The target is small ribosomal subunit protein uS8 from flowering plants (Mesangiospermae).

Target sequence: MVRISVLNDALKSMFNAEKRGKRQVMIRPSSKVIIKFLIVMQKHGYIGEFEYVDDHRSGKIVVELNGRLNKCGVISPRFDVGVKEIEGWTARLLPSRQFGYIVLTTSAGIMDHEEARRKNVGGKVLGFFY

Starting antibody Fv, with VH and VL each numbered sequentially: VH: QVQLQESGPGLVKPSETLSLTCTVSGFSIDFHFWHWVRQAPGKGLEWLGVIFDEELKWYNTPFTSRLTISVDTSKNQFSLKLSSVTAADTAVYYCARFGLMGLSHWGQGTLVTVSS VL: EIVLTQSPDFQSVTPKEKVTITCRASQSVDRTLHWYQQKPDQSPKLLIKHASTLMSGIPSRFSGSGSGTDFTLTINSLEAEDAATYYCQQHINFLSTFGQGTKLEIK

All structures and binding effects here are computed predictions rather than laboratory measurements.

Does VH Asp30Gln + Leu100Asn do anything to binding? Yes, it is predicted to strengthen it, and this design becomes the incumbent, the one to build on and beat. VH Gln30 gives up a salt bridge to target Lys32. VH Asn100 keeps a backbone hydrogen bond to target Glu51 but sheds leucine's packing against Glu49, Phe50, Glu51 and Glu64, while VH Phe98 and Met101 gain contacts there. A polar residue may suit this acidic patch, though neither substitution is tested alone.

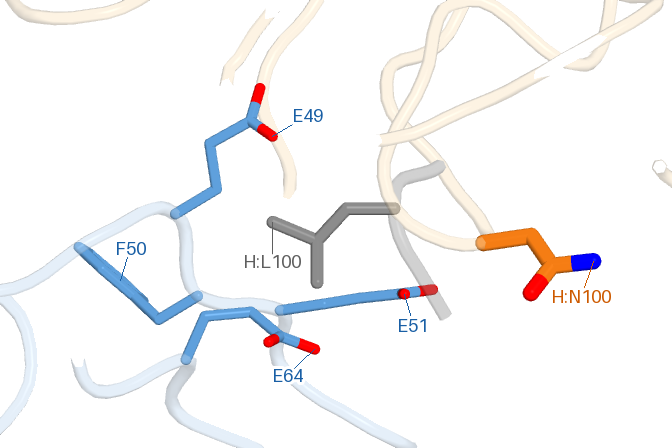
VH Leu100Asn, with the old side chain gray, the new one orange, and target Glu49, Phe50, Glu51 and Glu64 blue. In every panel, a dashed line is a polar contact in that particular model; only those that persist from model to model count as bonds in the text.

Is VH Phe98Lys an upgrade or a downgrade? A predicted downgrade. Where phenylalanine rests against target Glu49, lysine forms a salt bridge and also hydrogen-bonds to the Phe50 backbone. But VH Met101 loses its packing on target Phe50, Glu51 and Val62, which may cost more than the charge pair earns.

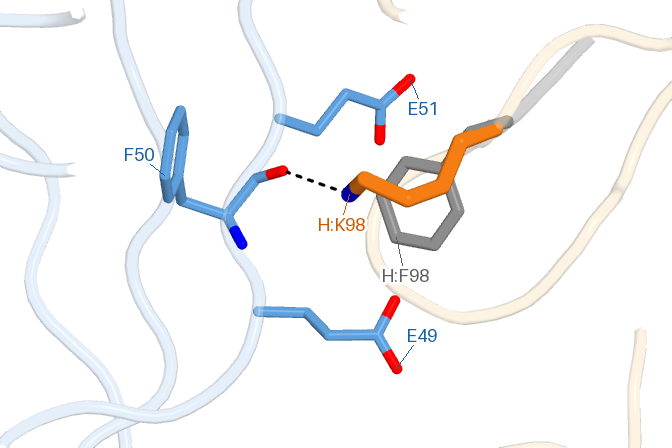
VH Phe98Lys beside target Glu49, Phe50 and Glu51.

Could VH Asn100Phe + VL Phe94His weaken the interaction? Unlikely; predicted binding is similar, so the incumbent stays. VH Phe100 covers the patch leucine once occupied, while VH Phe98 and Met101 lose contacts there. VL His94 trades packing on target Ile39, Gln42 and Lys43 for a Gln42 hydrogen bond and contact with Phe50. The gains and losses may simply cancel.

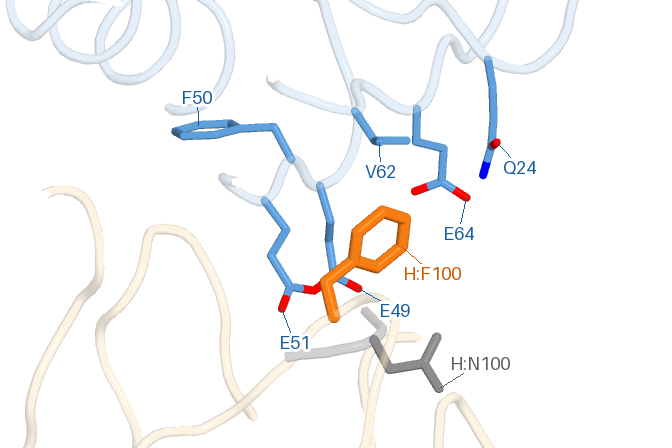
VH Asn100Phe with target Glu49, Phe50, Glu51 and Glu64.

Imagine the incumbent with VH His32Asn + Met101Lys: how would its affinity compare? It is predicted to be much lower. VH Asn32 only grazes target Tyr52, which histidine leans on. VH Lys101 makes a backbone hydrogen bond to target Glu51 but loses methionine's packing across Glu49, Phe50, Glu51, Val62 and Glu64. Despite those acids, it forms no salt bridge.

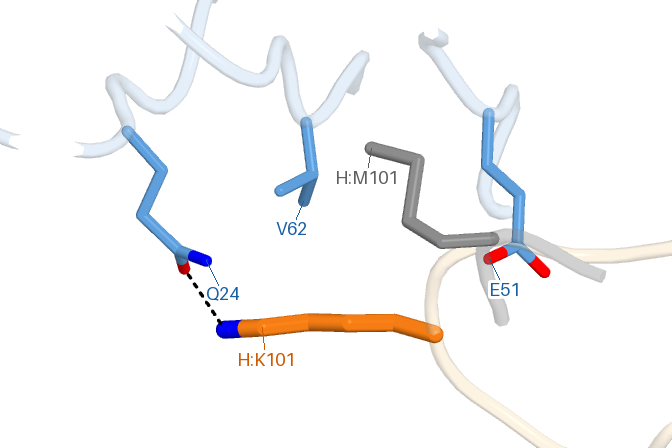
VH Met101Lys near target Gln24, Glu51 and Val62, with the old binder overlaid on the new pose.

Does VH Asp53Gln + Gly99Asn affect binding at all? Yes, the model has it weakening sharply. VH Gln53 touches target Lys32 but forfeits aspartate's salt bridge to Lys36, and VH Leu56 loses that lysine too. VH Asn99, like glycine, hardly reaches the target, and the bridge from VH Arg97 to target Glu51 disappears. Lost charge pairing is a plausible cause, as is losing glycine's flexibility.

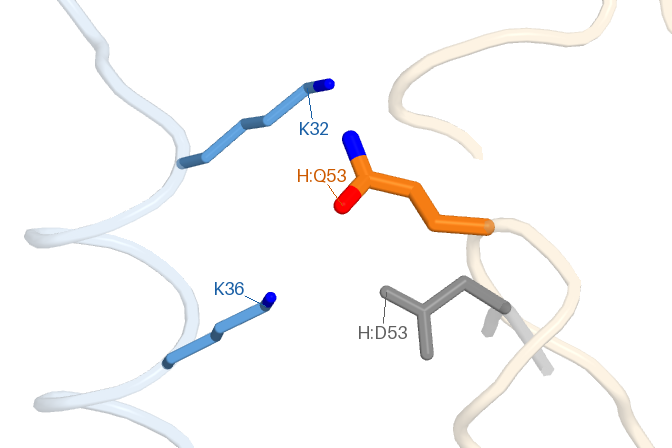
VH Asp53Gln beside target Lys32 and Lys36.

Is VH His32Ile + Met101Trp a step up or down? A step down in predicted binding. VH Ile32 still meets target Tyr52, and VH Trp101 covers the same residues as methionine. Nearby, however, VH Arg97 loses its bridge to target Glu51 and VL His50 comes off target Glu64. The bulky indole may crowd its neighbors, but either substitution could be responsible.

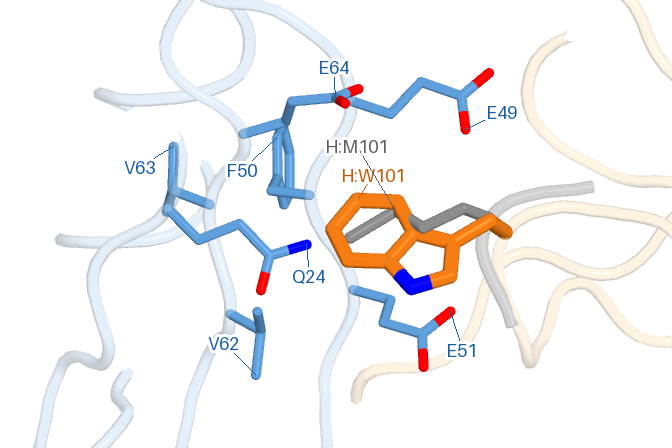
VH Met101Trp with target Glu49, Phe50, Glu51, Val62 and Glu64.

Could VH Phe31Trp + VL Asp30Arg loosen the complex? Probably not; computed binding holds level, and neither substitution is kept. VH Trp31 retains phenylalanine's contacts with target Lys32, Ile35 and Tyr52 and adds Ser30 and Ser31. VL Arg30 replaces a salt bridge to target Arg68 with two positive charges side by side. Extra packing may offset that repulsion.

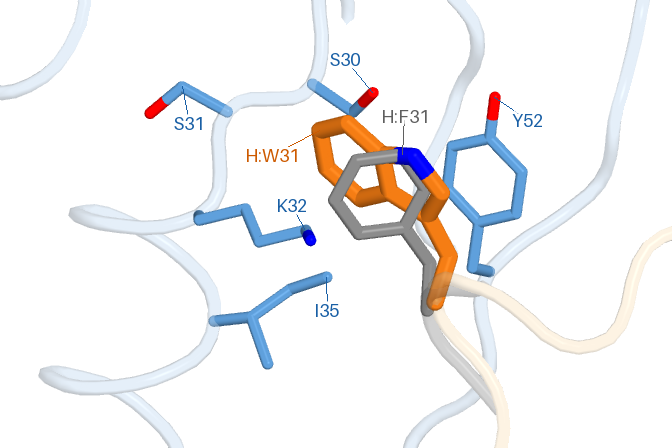
VH Phe31Trp among target Ser30, Ser31, Lys32, Ile35 and Tyr52.

Suppose the only changes are VH Phe98Tyr + VL Thr32Asn: what happens to affinity? The predicted affinity falls steeply. VH Tyr98 keeps the ring's contact with target Glu49 and adds a hydrogen bond, while VL Asn32 largely loses threonine's contact with it. VL His34 and His50 both lose their hydrogen bonds to that glutamate, suggesting that one new partner is poor compensation for a disrupted network.

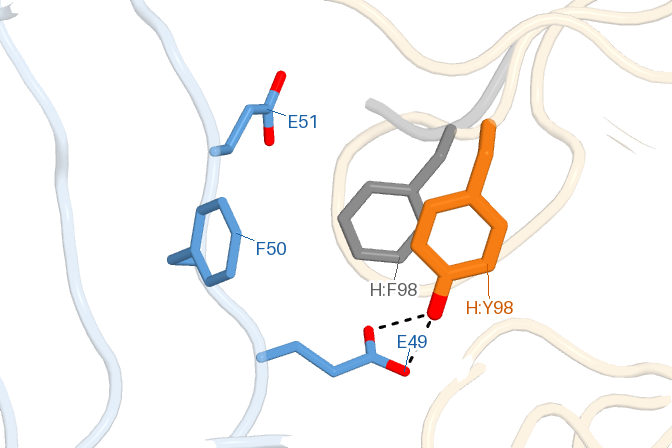
VH Phe98Tyr beside target Glu49, Phe50 and Glu51.

Does VH Phe31Val + Phe33Thr make any difference? Yes, modelled binding is far weaker. VH Val31 keeps target Tyr52 but no longer reaches Lys32 or Ile35. VH Thr33 makes no lasting contact where phenylalanine lies against target Ile39 and Phe50. The short side chains probably leave this largely hydrophobic surface poorly covered.

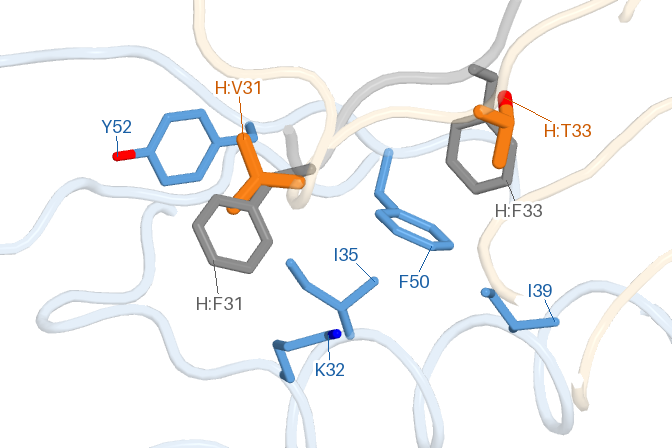
VH Phe31Val + Phe33Thr with target Lys32, Ile35, Ile39, Phe50 and Tyr52.

Is VH Met101Phe an upgrade or a downgrade? Neither; the prediction is a sideways move, and methionine stays. The ring spans the same target residues, Glu49, Phe50, Glu51, Val62 and Glu64, and a backbone hydrogen bond to Glu51 appears as VH Arg97 loses its bridge there. One sizeable hydrophobic side chain seems able to stand in for the other.

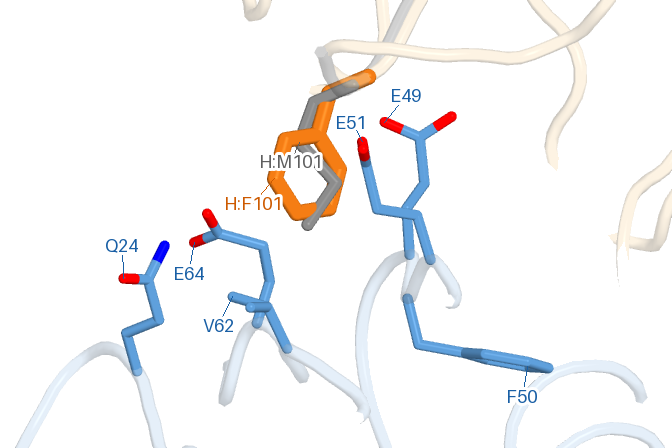
VH Met101Phe against target Glu49, Phe50, Glu51, Val62 and Glu64.

Could VH Asn100Leu + VL Ile92Tyr weaken the interaction? Yes, that is the prediction. The restored VH Leu100 adds packing on target Glu49 and Glu51, but VH Met101 loses target Phe50. VL Tyr92 merely brushes target Gly45 and Arg68, much as isoleucine brushes Gln42. This fits a preference for asparagine over leucine, though the tyrosine may contribute.

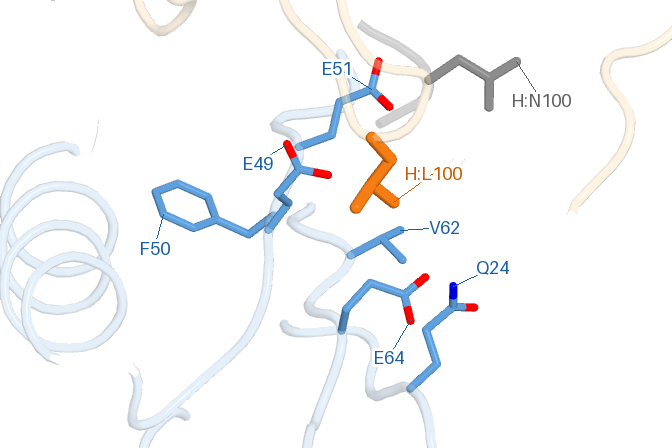
VH Asn100Leu near target Glu49, Phe50 and Glu51, with the old binder overlaid on the new pose.

Picture the incumbent with just VL Thr32Tyr: how does its affinity compare? It is predicted to be higher, making this the new incumbent. Threonine contacts only target Glu49, whereas the aromatic ring stretches across Gly48, Glu49 and Glu64. VL Arg31 gains a salt bridge to target Glu64, and VL Ile92 a backbone hydrogen bond to target Gln42. Together these apparently outweigh losing the bridge from VH Arg97 to target Glu51.

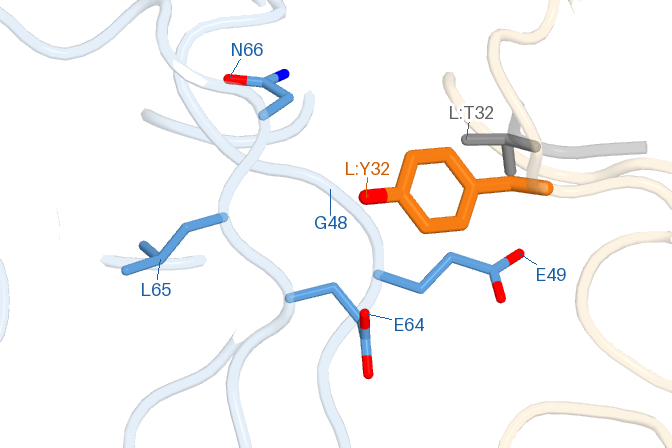
VL Thr32Tyr with target Gly48, Glu49 and Glu64.

Does VL His91Ser do anything to binding? Yes, it is expected to weaken it greatly. Histidine only skims target Gln42 and Glu49, and serine actually gains a hydrogen bond to Glu49. Yet VL His34, His50 and Ile92 lose contacts with target Glu49, Glu64 and Gln42, respectively. The histidine may matter by holding its neighbors in place.

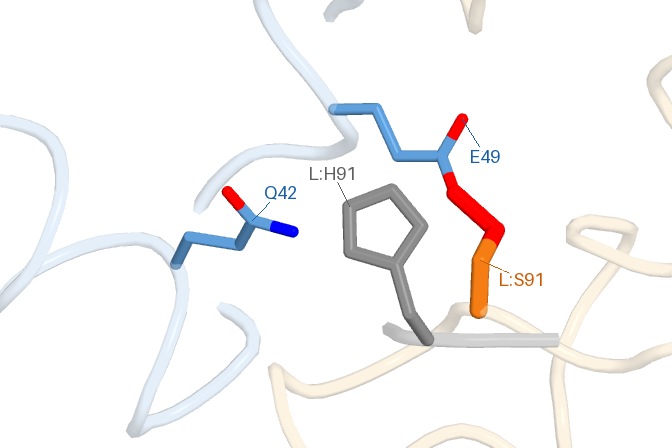
VL His91Ser beside target Gln42 and Glu49.

With VL Tyr32 in place, is VH Met101Phe a step up or down? Neither; predicted binding is about the same, and the incumbent stands. Both residues cover the same patch and make the backbone hydrogen bond to target Glu51. VH Phe98 slips off target Glu49 at no evident cost.

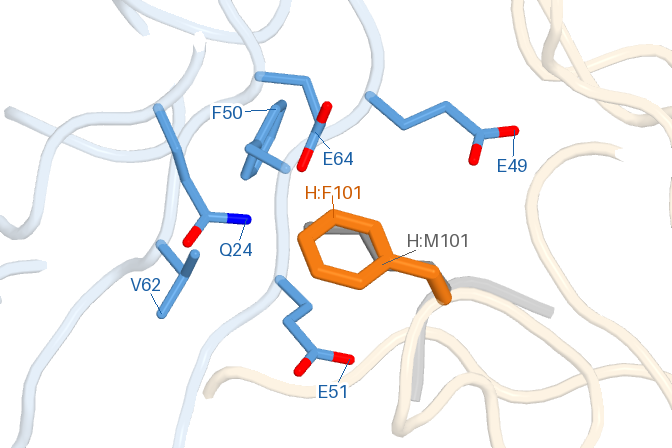
VH Met101Phe with target Glu49, Phe50, Glu51, Val62 and Glu64.

Could VH Met101Ile weaken binding? Yes, and the predicted loss is large. Isoleucine keeps the backbone hydrogen bond and the packing on target Glu51 and Val62, but misses Glu49, Phe50 and Glu64. Hydrophobicity alone seems insufficient: this shorter, beta-branched side chain probably lacks the reach.

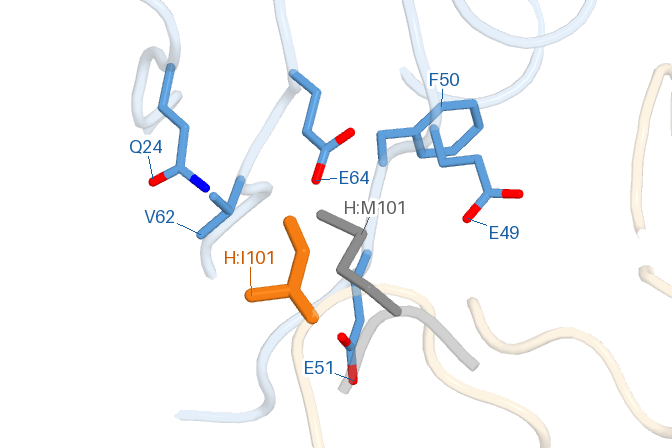
VH Met101Ile near target Glu49, Phe50, Glu51, Val62 and Glu64.

Imagine adding VH Leu56Asp + Met101Phe: how would affinity compare? It is predicted to rise, and both substitutions are kept. Where leucine simply rests on target Lys36, VH Asp56 forms a salt bridge with it and also touches Ile39. VH Phe101 preserves methionine's contacts. Since that substitution alone is neutral on the same incumbent, the aspartate likely supplies the gain.

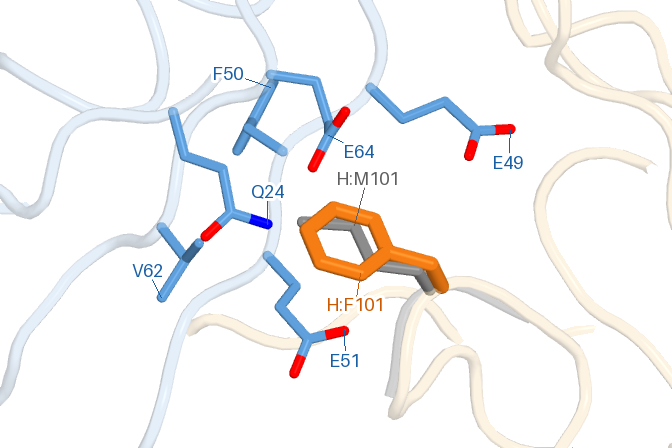
VH Met101Phe beside target Glu49, Phe50, Glu51, Val62 and Glu64.

The best design overall carries VH Asp30Gln + Leu56Asp + Leu100Asn + Met101Phe and VL Thr32Tyr. It is predicted to bind far better than the start, with a confidently modelled interface.

Final sequence: VH: QVQLQESGPGLVKPSETLSLTCTVSGFSIQFHFWHWVRQAPGKGLEWLGVIFDEEDKWYNTPFTSRLTISVDTSKNQFSLKLSSVTAADTAVYYCARFGNFGLSHWGQGTLVTVSS VL: EIVLTQSPDFQSVTPKEKVTITCRASQSVDRYLHWYQQKPDQSPKLLIKHASTLMSGIPSRFSGSGSGTDFTLTINSLEAEDAATYYCQQHINFLSTFGQGTKLEIK

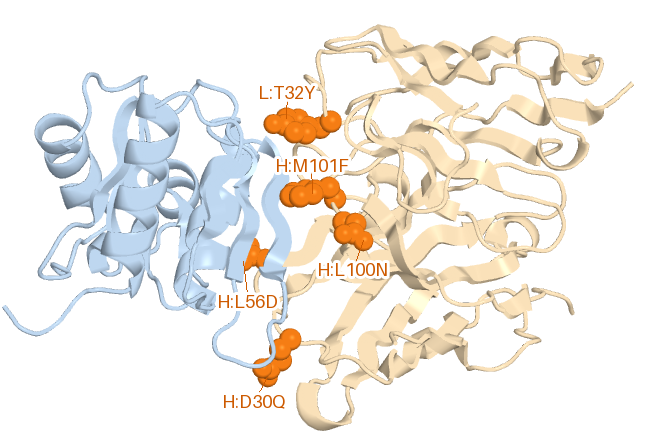
The final complex, with the target pale blue, the binder pale orange, and side chains that differ from the start as orange spheres.

So what does this target want? Facing its Lys32 and Lys36, the predictions favor acidic side chains, supplied by VH Asp53, Glu55 and Asp56. Over its Ile35, Ile39, Phe50 and Tyr52, they favor aromatic cover from VH Phe31 and Phe33, alongside VH Phe52, VH Trp58 and VL Phe94.

On the target strands bearing Glu49, Glu51 and Glu64, they favor packing and hydrogen bonds: methionine or phenylalanine at VH 101, tyrosine at VL 32, perhaps asparagine over leucine at VH 100, and VL His34, His50 and His91 gathered around target Glu49.

The predictions argue against lysine at VH 98, isoleucine at VH 101 and serine at VL 91. On the less direct evidence of paired substitutions, they also discourage shrinking VH Phe31 and Phe33, neutralizing VH Asp53, or putting lysine or tryptophan at VH 101. Above all, they disfavor a new bond to target Glu49 that comes at the expense of the contacts around it.